Researcher: A phenylalanine, flanked by proline and tyrosine, marks the site on our target, an HeH/LEM domain-containing protein from Alcaligenaceae.

The target sequence is MTQKTKLPVWYLPGPFYRYEQDVKAEAAKAGVRIIDANATESRDGAAKEVPKVTLKPEYRPKGKAEAAKADGGGDQPPSHGLTVEQLKEALAAKGVTIPEGVTLKADLAALLDAPAD

The starting minibinder is SYYNMSKSSMKEFLEILANEFVKNGALAQVKEDKYGDLVLVVVREGKTFFIEVMVDPGGYVYINVYLGKRSKVFDYDEKNIVYKIVEKVLSQ

Predicted structure:
């Protein structure tokens, strides 16, 4: 059985590695596929039931942990509100090597928000 | 379609992608967090992309490619899947 357009879809803000493991477990139990809310290939027939989702602690906004429980779209990434200098310092503290040519604030933020290693 | 894709197989696929990106002049690293979740991070011309492997309840494997504000989904079974993903990212 193919799942292309036949399975119901939960649209949640990706990337999904940022969520606690329960989001994938709930999707499997519900028989749905999870797709990024900003996917260019969004499809008709999206499931209307979207579970309450929890971001992993390192991806929750600092100082606003209670707000992070609402919807998956309300959380702020670790890079939120940081300057370029702060982003570089945070990356160094995590042991993340900044690749050559990565100088933009948005790109440094994305590195900080990616998993360590 | 009933592909039992283990974490090691997901990592292998992401490493194949990473090698192709490097051959094309991008920086690419497969990263694993402390929870065991995998993502491929690609950097090219000051832009950062994310790629993750998903398995749906039917066992079908699909690939999420994050291009910034938008993303695109690819089926793992697509012909020339590695080159399609690399081409999509490099055209951004």
């Amino acid at each position: 059985m193919t799942q292309k357009t036949k399975l119901p879809v939960w649209y949640l803000p990706g990337p999904f590695y940022r969520y606690e493991q329960d989001v994938k477990a709930e999707a499997a139990k519900a028989g749905v596929r999870i797709i990024d809310a900003n996917a260019t290939e969004s499809r008709d027939g999206a499931a209307k039931e979207v579970p309450k989702v929890t971001l992993k602690p390192e991806y929750r906004p600092k100082g606003k942990a209670e707000a992070a429980k609402a919807d998956g779209g309300g959380d702020q990434p670790p890079s939120h509100g940081l300057t370029v200098e702060q982003l570089k310092e945070a990356l160094a503290a995590k042991g993340v090597t900044i690749p050559e040519g990565v100088t933009l604030k948005a790109d440094l933020a994305a590195l900080l928000d990616a998993p360590a290693d | 379609s009933y592909y039992n894709m283990s974490k090691s197989s997901m990592k292998e696929f992401l490493e194949i992608l990473a090698n192709e990106f490097v051959k094309n002049g991008a920086l690419a690293q497969v990263k694993e967090d402390k929870y065991g979740d995998l993502v491929l991070v690609v950097v090219r011309e000051g832009k950062t992309f994310f790629i993750e492997v998903m398995v749906d309840p039917g066992g079908y494997v699909y690939i999420n490619v994050y291009l910034g504000k938008r993303s695109k989904v690819f089926d793992y079974d697509e012909k020339n899947i590695v080159y399609k993903i690399v081409e999509k990212v490099l055209s951004q």

Modeller: All structures and outcomes here are predictions, untested by experiment. Each variant builds on the reference, the best design so far.

Researcher: What does P57→K + V73→D do? The binder's loop proline rests against target A28, G31 and V32, and its strand valine against target I35.

Modeller: The modelled interface deteriorates sharply, and no reliable pose emerges. Both substitutions put charge into largely nonpolar contacts, a likely cause.

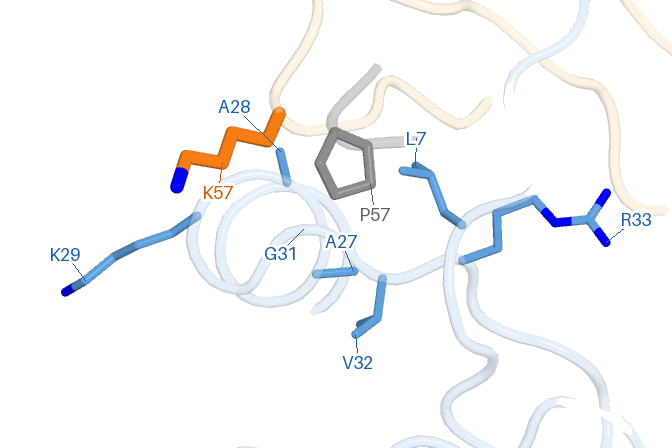
P57→K near target A28, G31 and V32, with the old side chain gray, the new one orange and target residues blue. These views use one predicted model apiece and draw its polar contacts as dashes; the discussion ignores those that don't recur across predictions.

Researcher: And K31→Y + D56→K? K31 grazes target P115 and D117; D56, on strand 3, contacts target L7 and salt-bridges R33.

Modeller: This comes out far behind in the prediction, with no dependable placement. Lysine probably turns attraction to target R33 into repulsion.

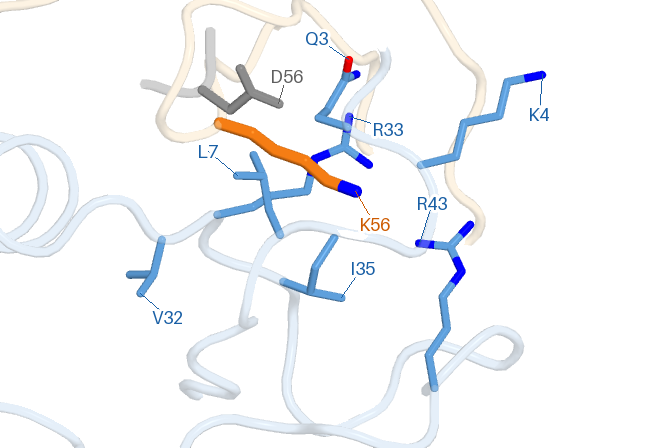
D56→K, overlaid on the reference pose, near target L7 and R33.

Researcher: What about Y35→N + Y60→S? Loop residue Y35 contacts target K56 and hydrogen-bonds to E58, while Y60 brushes target Q3, K4 and R33.

Modeller: Predicted binding is about unchanged. Both replacements make only glancing contact, suggesting neither ring is essential.

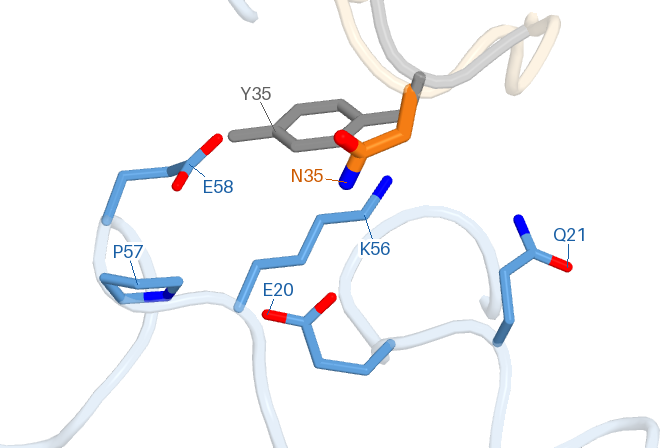
Y35→N near target K56 and E58.

Researcher: On strand 5, K72 pairs with target E41, and V73 covers target I35. How does K72→Y + V73→K fare?

Modeller: It is predicted to diminish binding. The pose shifts, the tyrosine finds no stable partner, and the new lysine approaches target R33. A lost salt bridge and added repulsion may both contribute.

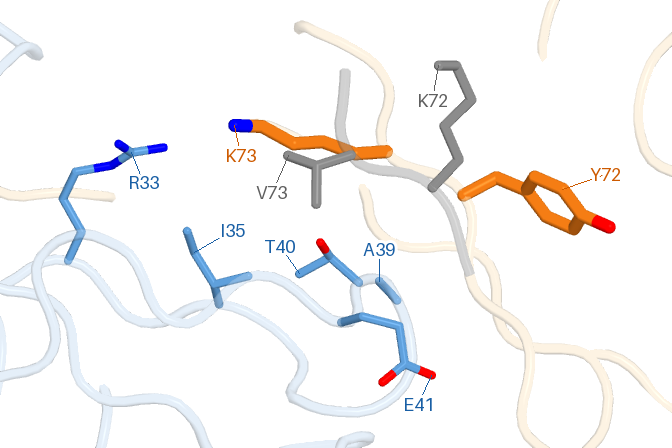
K72→Y + V73→K near target R33, I35 and E41.

Researcher: Consider E32→Q + E52→D + N64→K. E32 skims the target's tail, and N64 its F16 and I34. E52, on strand 3, hydrogen-bonds to the backbone of target F16 and Y17.

Modeller: The modelled interface deteriorates badly, leaving no trustworthy pose. Aspartate may be too short to reach that backbone, though its effect isn't isolated.

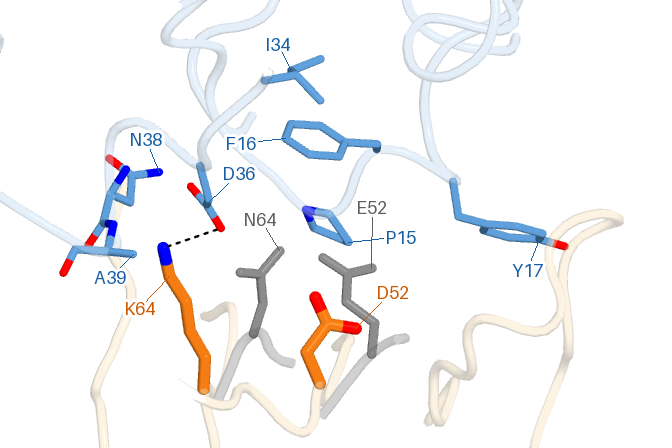
E52→D + N64→K near target F16, Y17 and I34.

Researcher: And Y60→D + V73→I, changing the ring near target R33 and the valine on target I35?

Modeller: The modelled interface improves, making this the reference. Binder I73 reaches target A39, and binder D60 lies loosely near target K4 and R33. Extra nonpolar reach or complementary charge could explain it.

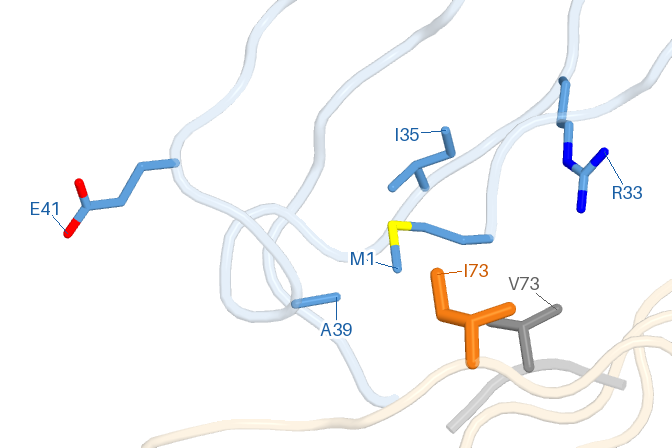
V73→I near target I35 and A39.

Researcher: What of D33→A + D75→E? D33, on strand 1, salt-bridges target K56; D75 now only skims target M1 and R33.

Modeller: It comes out about level in the prediction and isn't kept. Alanine meets target Y17 and P115, and glutamate pairs with target R33, perhaps offsetting the lost bridge.

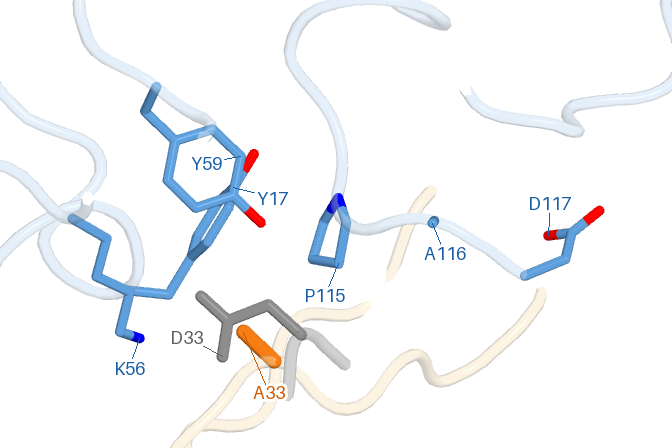
D33→A near target Y17, K56 and P115.

Researcher: In the binder's loops, Y35 leans on target K56, and R70 hydrogen-bonds to the backbone of target N38. What follows from Y35→S + R70→K?

Modeller: The pair is predicted to diminish binding greatly. Both contacts become marginal. Since losing this tyrosine is tolerated in another variant, I suspect arginine's missing hydrogen bond.

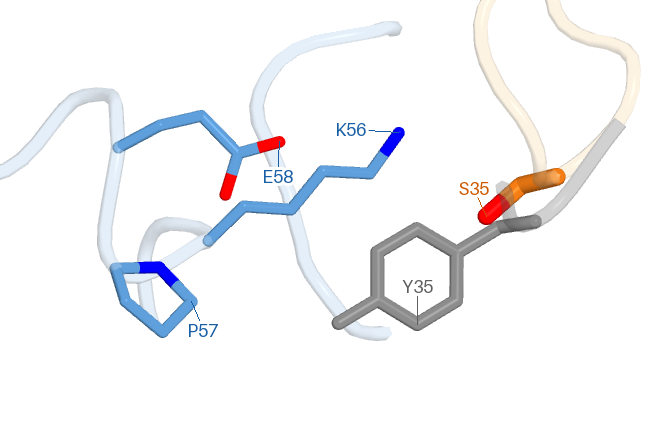
Y35→S near target K56 and E58.

Researcher: How about D37→E + E52→I + S71→A? D37 pairs with target K56, E52 holds the target backbone, and S71 hydrogen-bonds to target D36.

Modeller: The prediction puts it far behind, without a convincing pose. Isoleucine and alanine side chains cannot hydrogen-bond, which plausibly matters.

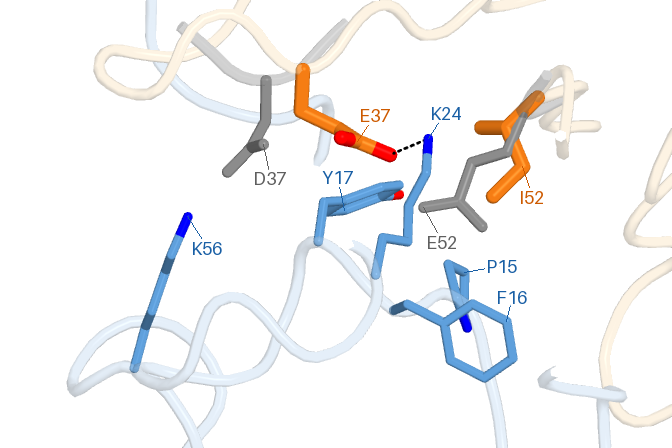
D37→E + E52→I near target F16, Y17 and K56.

Researcher: And L27→W + E52→L, altering that glutamate and a strand 1 leucine lying against target V102?

Modeller: The modelled interface deteriorates severely. In a shifted pose, tryptophan meets target P99, while the new leucine touches target F16 and Y17 without hydrogen bonds. Packing alone seems a poor replacement.

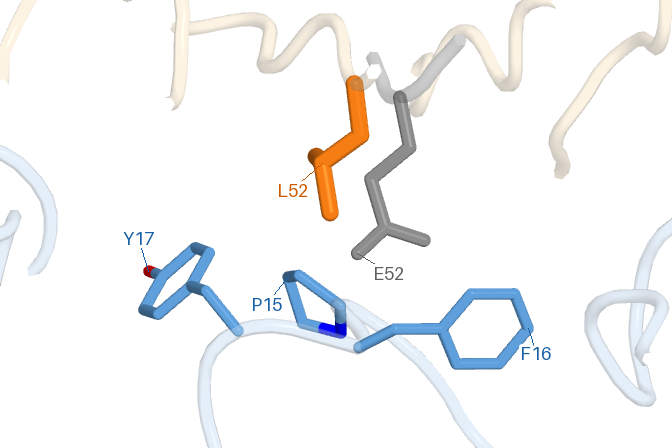
E52→L near target P15, F16 and Y17.

Researcher: Binder G46, in a loop, brushes target D107, and binder F50 grazes target P15 and Y17. What does G46→D + F50→H give?

Modeller: It comes out behind in the prediction. Histidine settles against target Y17, while aspartate has no lasting partner. These contacts don't clearly explain the loss.

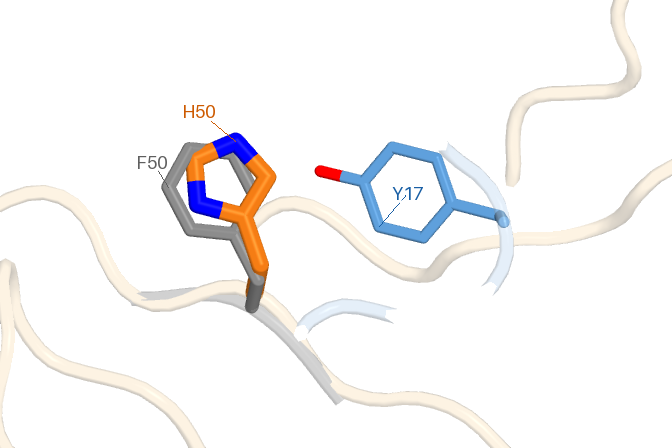
F50→H beside target Y17, with the old binder overlaid on the new pose.

Researcher: What about G46→L + P57→H + D75→S? G46 and D75 make faint contacts, while P57 nestles against target L7, G31 and V32.

Modeller: Predicted binding diminishes steeply. Histidine hydrogen-bonds to the backbone of target V32, leucine hardly engages, and serine has no partner. Binder D56 and Y62 lose packing against target R33, so histidine may disturb its neighbours.

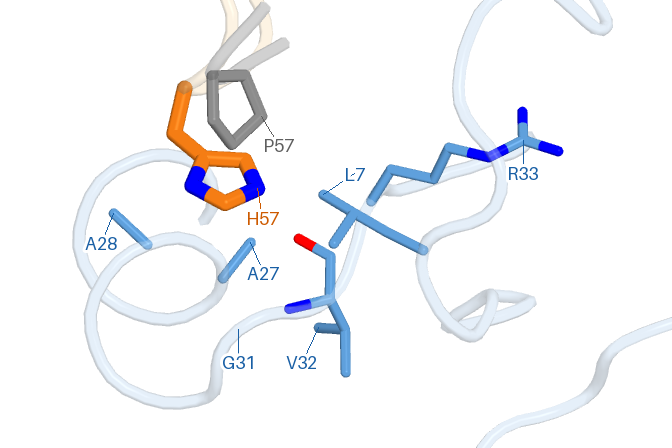
P57→H near target A28, V32 and R33.

Researcher: And D33→A + N64→L? D33 still pairs with target K56, and N64, on strand 4, just reaches target F16.

Modeller: This is predicted to boost binding and becomes the reference. The pose shifts, with alanine against target Y17 and leucine against target F16. As the other variant with D33→A is level, leucine covering the aromatic ring is the likelier contributor, though unproven.

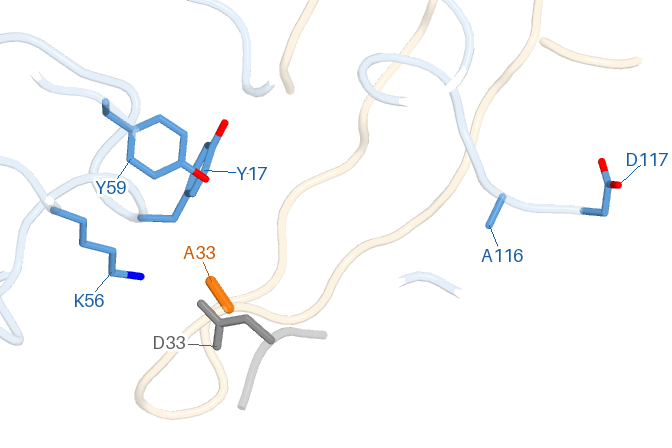
D33→A near target Y17 and K56.

Researcher: How does E52→I + D60→K do? E52 retains its backbone bonds, and D60 sits at the edge of target R33.

Modeller: It falls far behind in the prediction and cannot be placed reliably. Isoleucine forfeits those bonds, and lysine may repel the arginine.

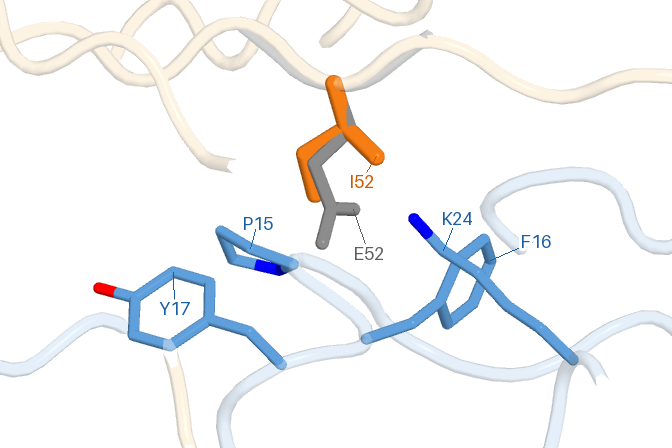
E52→I, overlaid on the reference pose, near target F16 and Y17.

Researcher: D56→E + R70→K preserves both charges. What happens, given that D56 touches target L7 and R33, and R70 bonds to target N38?

Modeller: The modelled interface deteriorates markedly. Glutamate keeps the salt bridge but leaves target L7, and lysine loses the hydrogen bond. Side-chain shape apparently matters beyond charge.

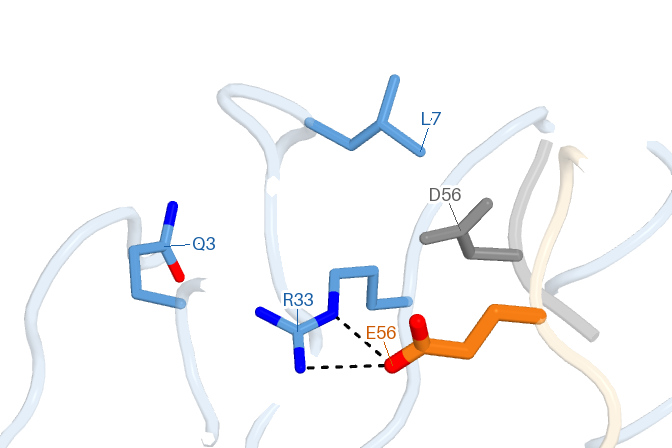
D56→E near target L7 and R33.

Researcher: And Y62→E + R70→Y? Y62, on strand 4, lies against target R33 and bonds to the target backbone at I34, as R70 does at N38.

Modeller: That is predicted to diminish binding substantially. The pose moves, glutamate pairs with target R33, and the new tyrosine contacts target T40. Those gains seemingly cannot repay the lost backbone bonds.

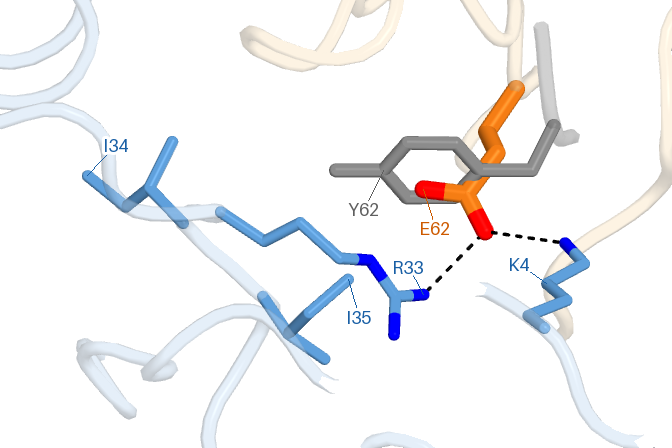
Y62→E near target R33 and I34.

Researcher: What of A26→L + E45→D + F50→P? Loop residues A26 and E45 lack stable partners, while F50 now rests on target P15 and Y17.

Modeller: It comes out ahead in the prediction and is carried forward. Proline keeps both contacts, leucine brushes target P99, and binder D45 makes a backbone hydrogen bond to target D107 despite their like charges. Binder V22 gains target T97, and binder L27 gains target I98 and D107. The wider footprint may explain it, but no single substitution can be credited.

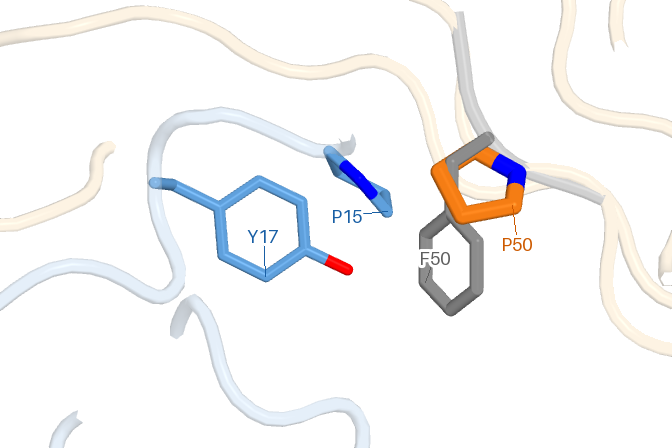
F50→P near target P15 and Y17, with the old binder overlaid on the new pose.

Researcher: And V22→M + E52→K + L64→Y? Helix residue V22 touches target T97, while E52 and L64 both engage target F16.

Modeller: The modelled interface deteriorates drastically, with no credible pose. Lysine cannot accept hydrogen bonds from the backbone, and tyrosine may crowd target F16.

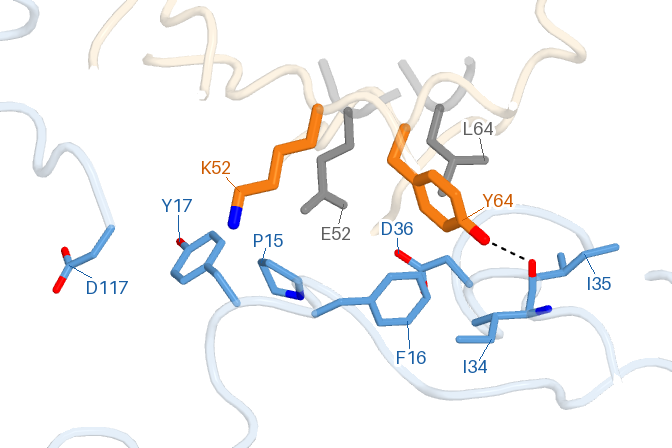
E52→K + L64→Y near target P15, F16 and Y17.

Researcher: Which design is best overall?

Modeller: The one carrying A26→L + D33→A + E45→D + F50→P + Y60→D + N64→L + V73→I. It is far ahead of the start in the prediction, with a confidently modelled interface.

Its sequence is SYYNMSKSSMKEFLEILANEFVKNGLLAQVKEAKYGDLVLVVVRDGKTFPIEVMVDPGGDVYILVYLGKRSKIFDYDEKNIVYKIVEKVLSQ

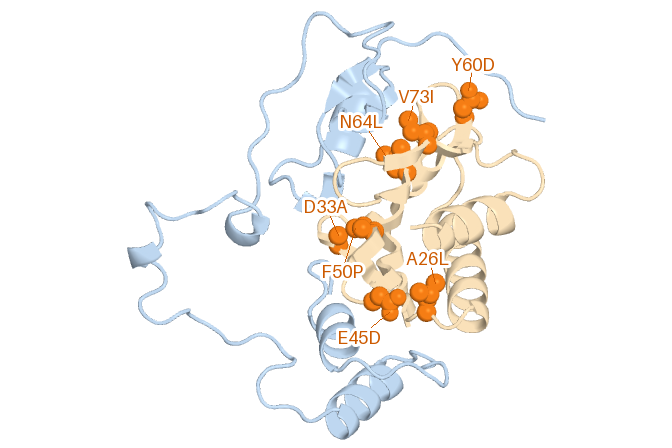
The final complex, with the target pale blue, the binder pale orange and side chains differing from the start as orange spheres.

Researcher: So what does this target want from a binder?

Modeller: The predictions favor glutamate at binder position 52, bonding to the backbone of target F16 and Y17. Every variant replacing it falls far behind, though always alongside other substitutions. They also favor nonpolar packing: binder L64 on target F16, P50 on target P15 and Y17, P57 on target V32, I73 on target I35 and A39, and L27 on the patch around target L108. Binder D56 and Y62 suit target R33, while binder S71 offers a hydroxyl to target D36.

They argue against lysine near target R33, against charge at binder positions 57 and 73, and against replacing binder R70, even with another positive residue.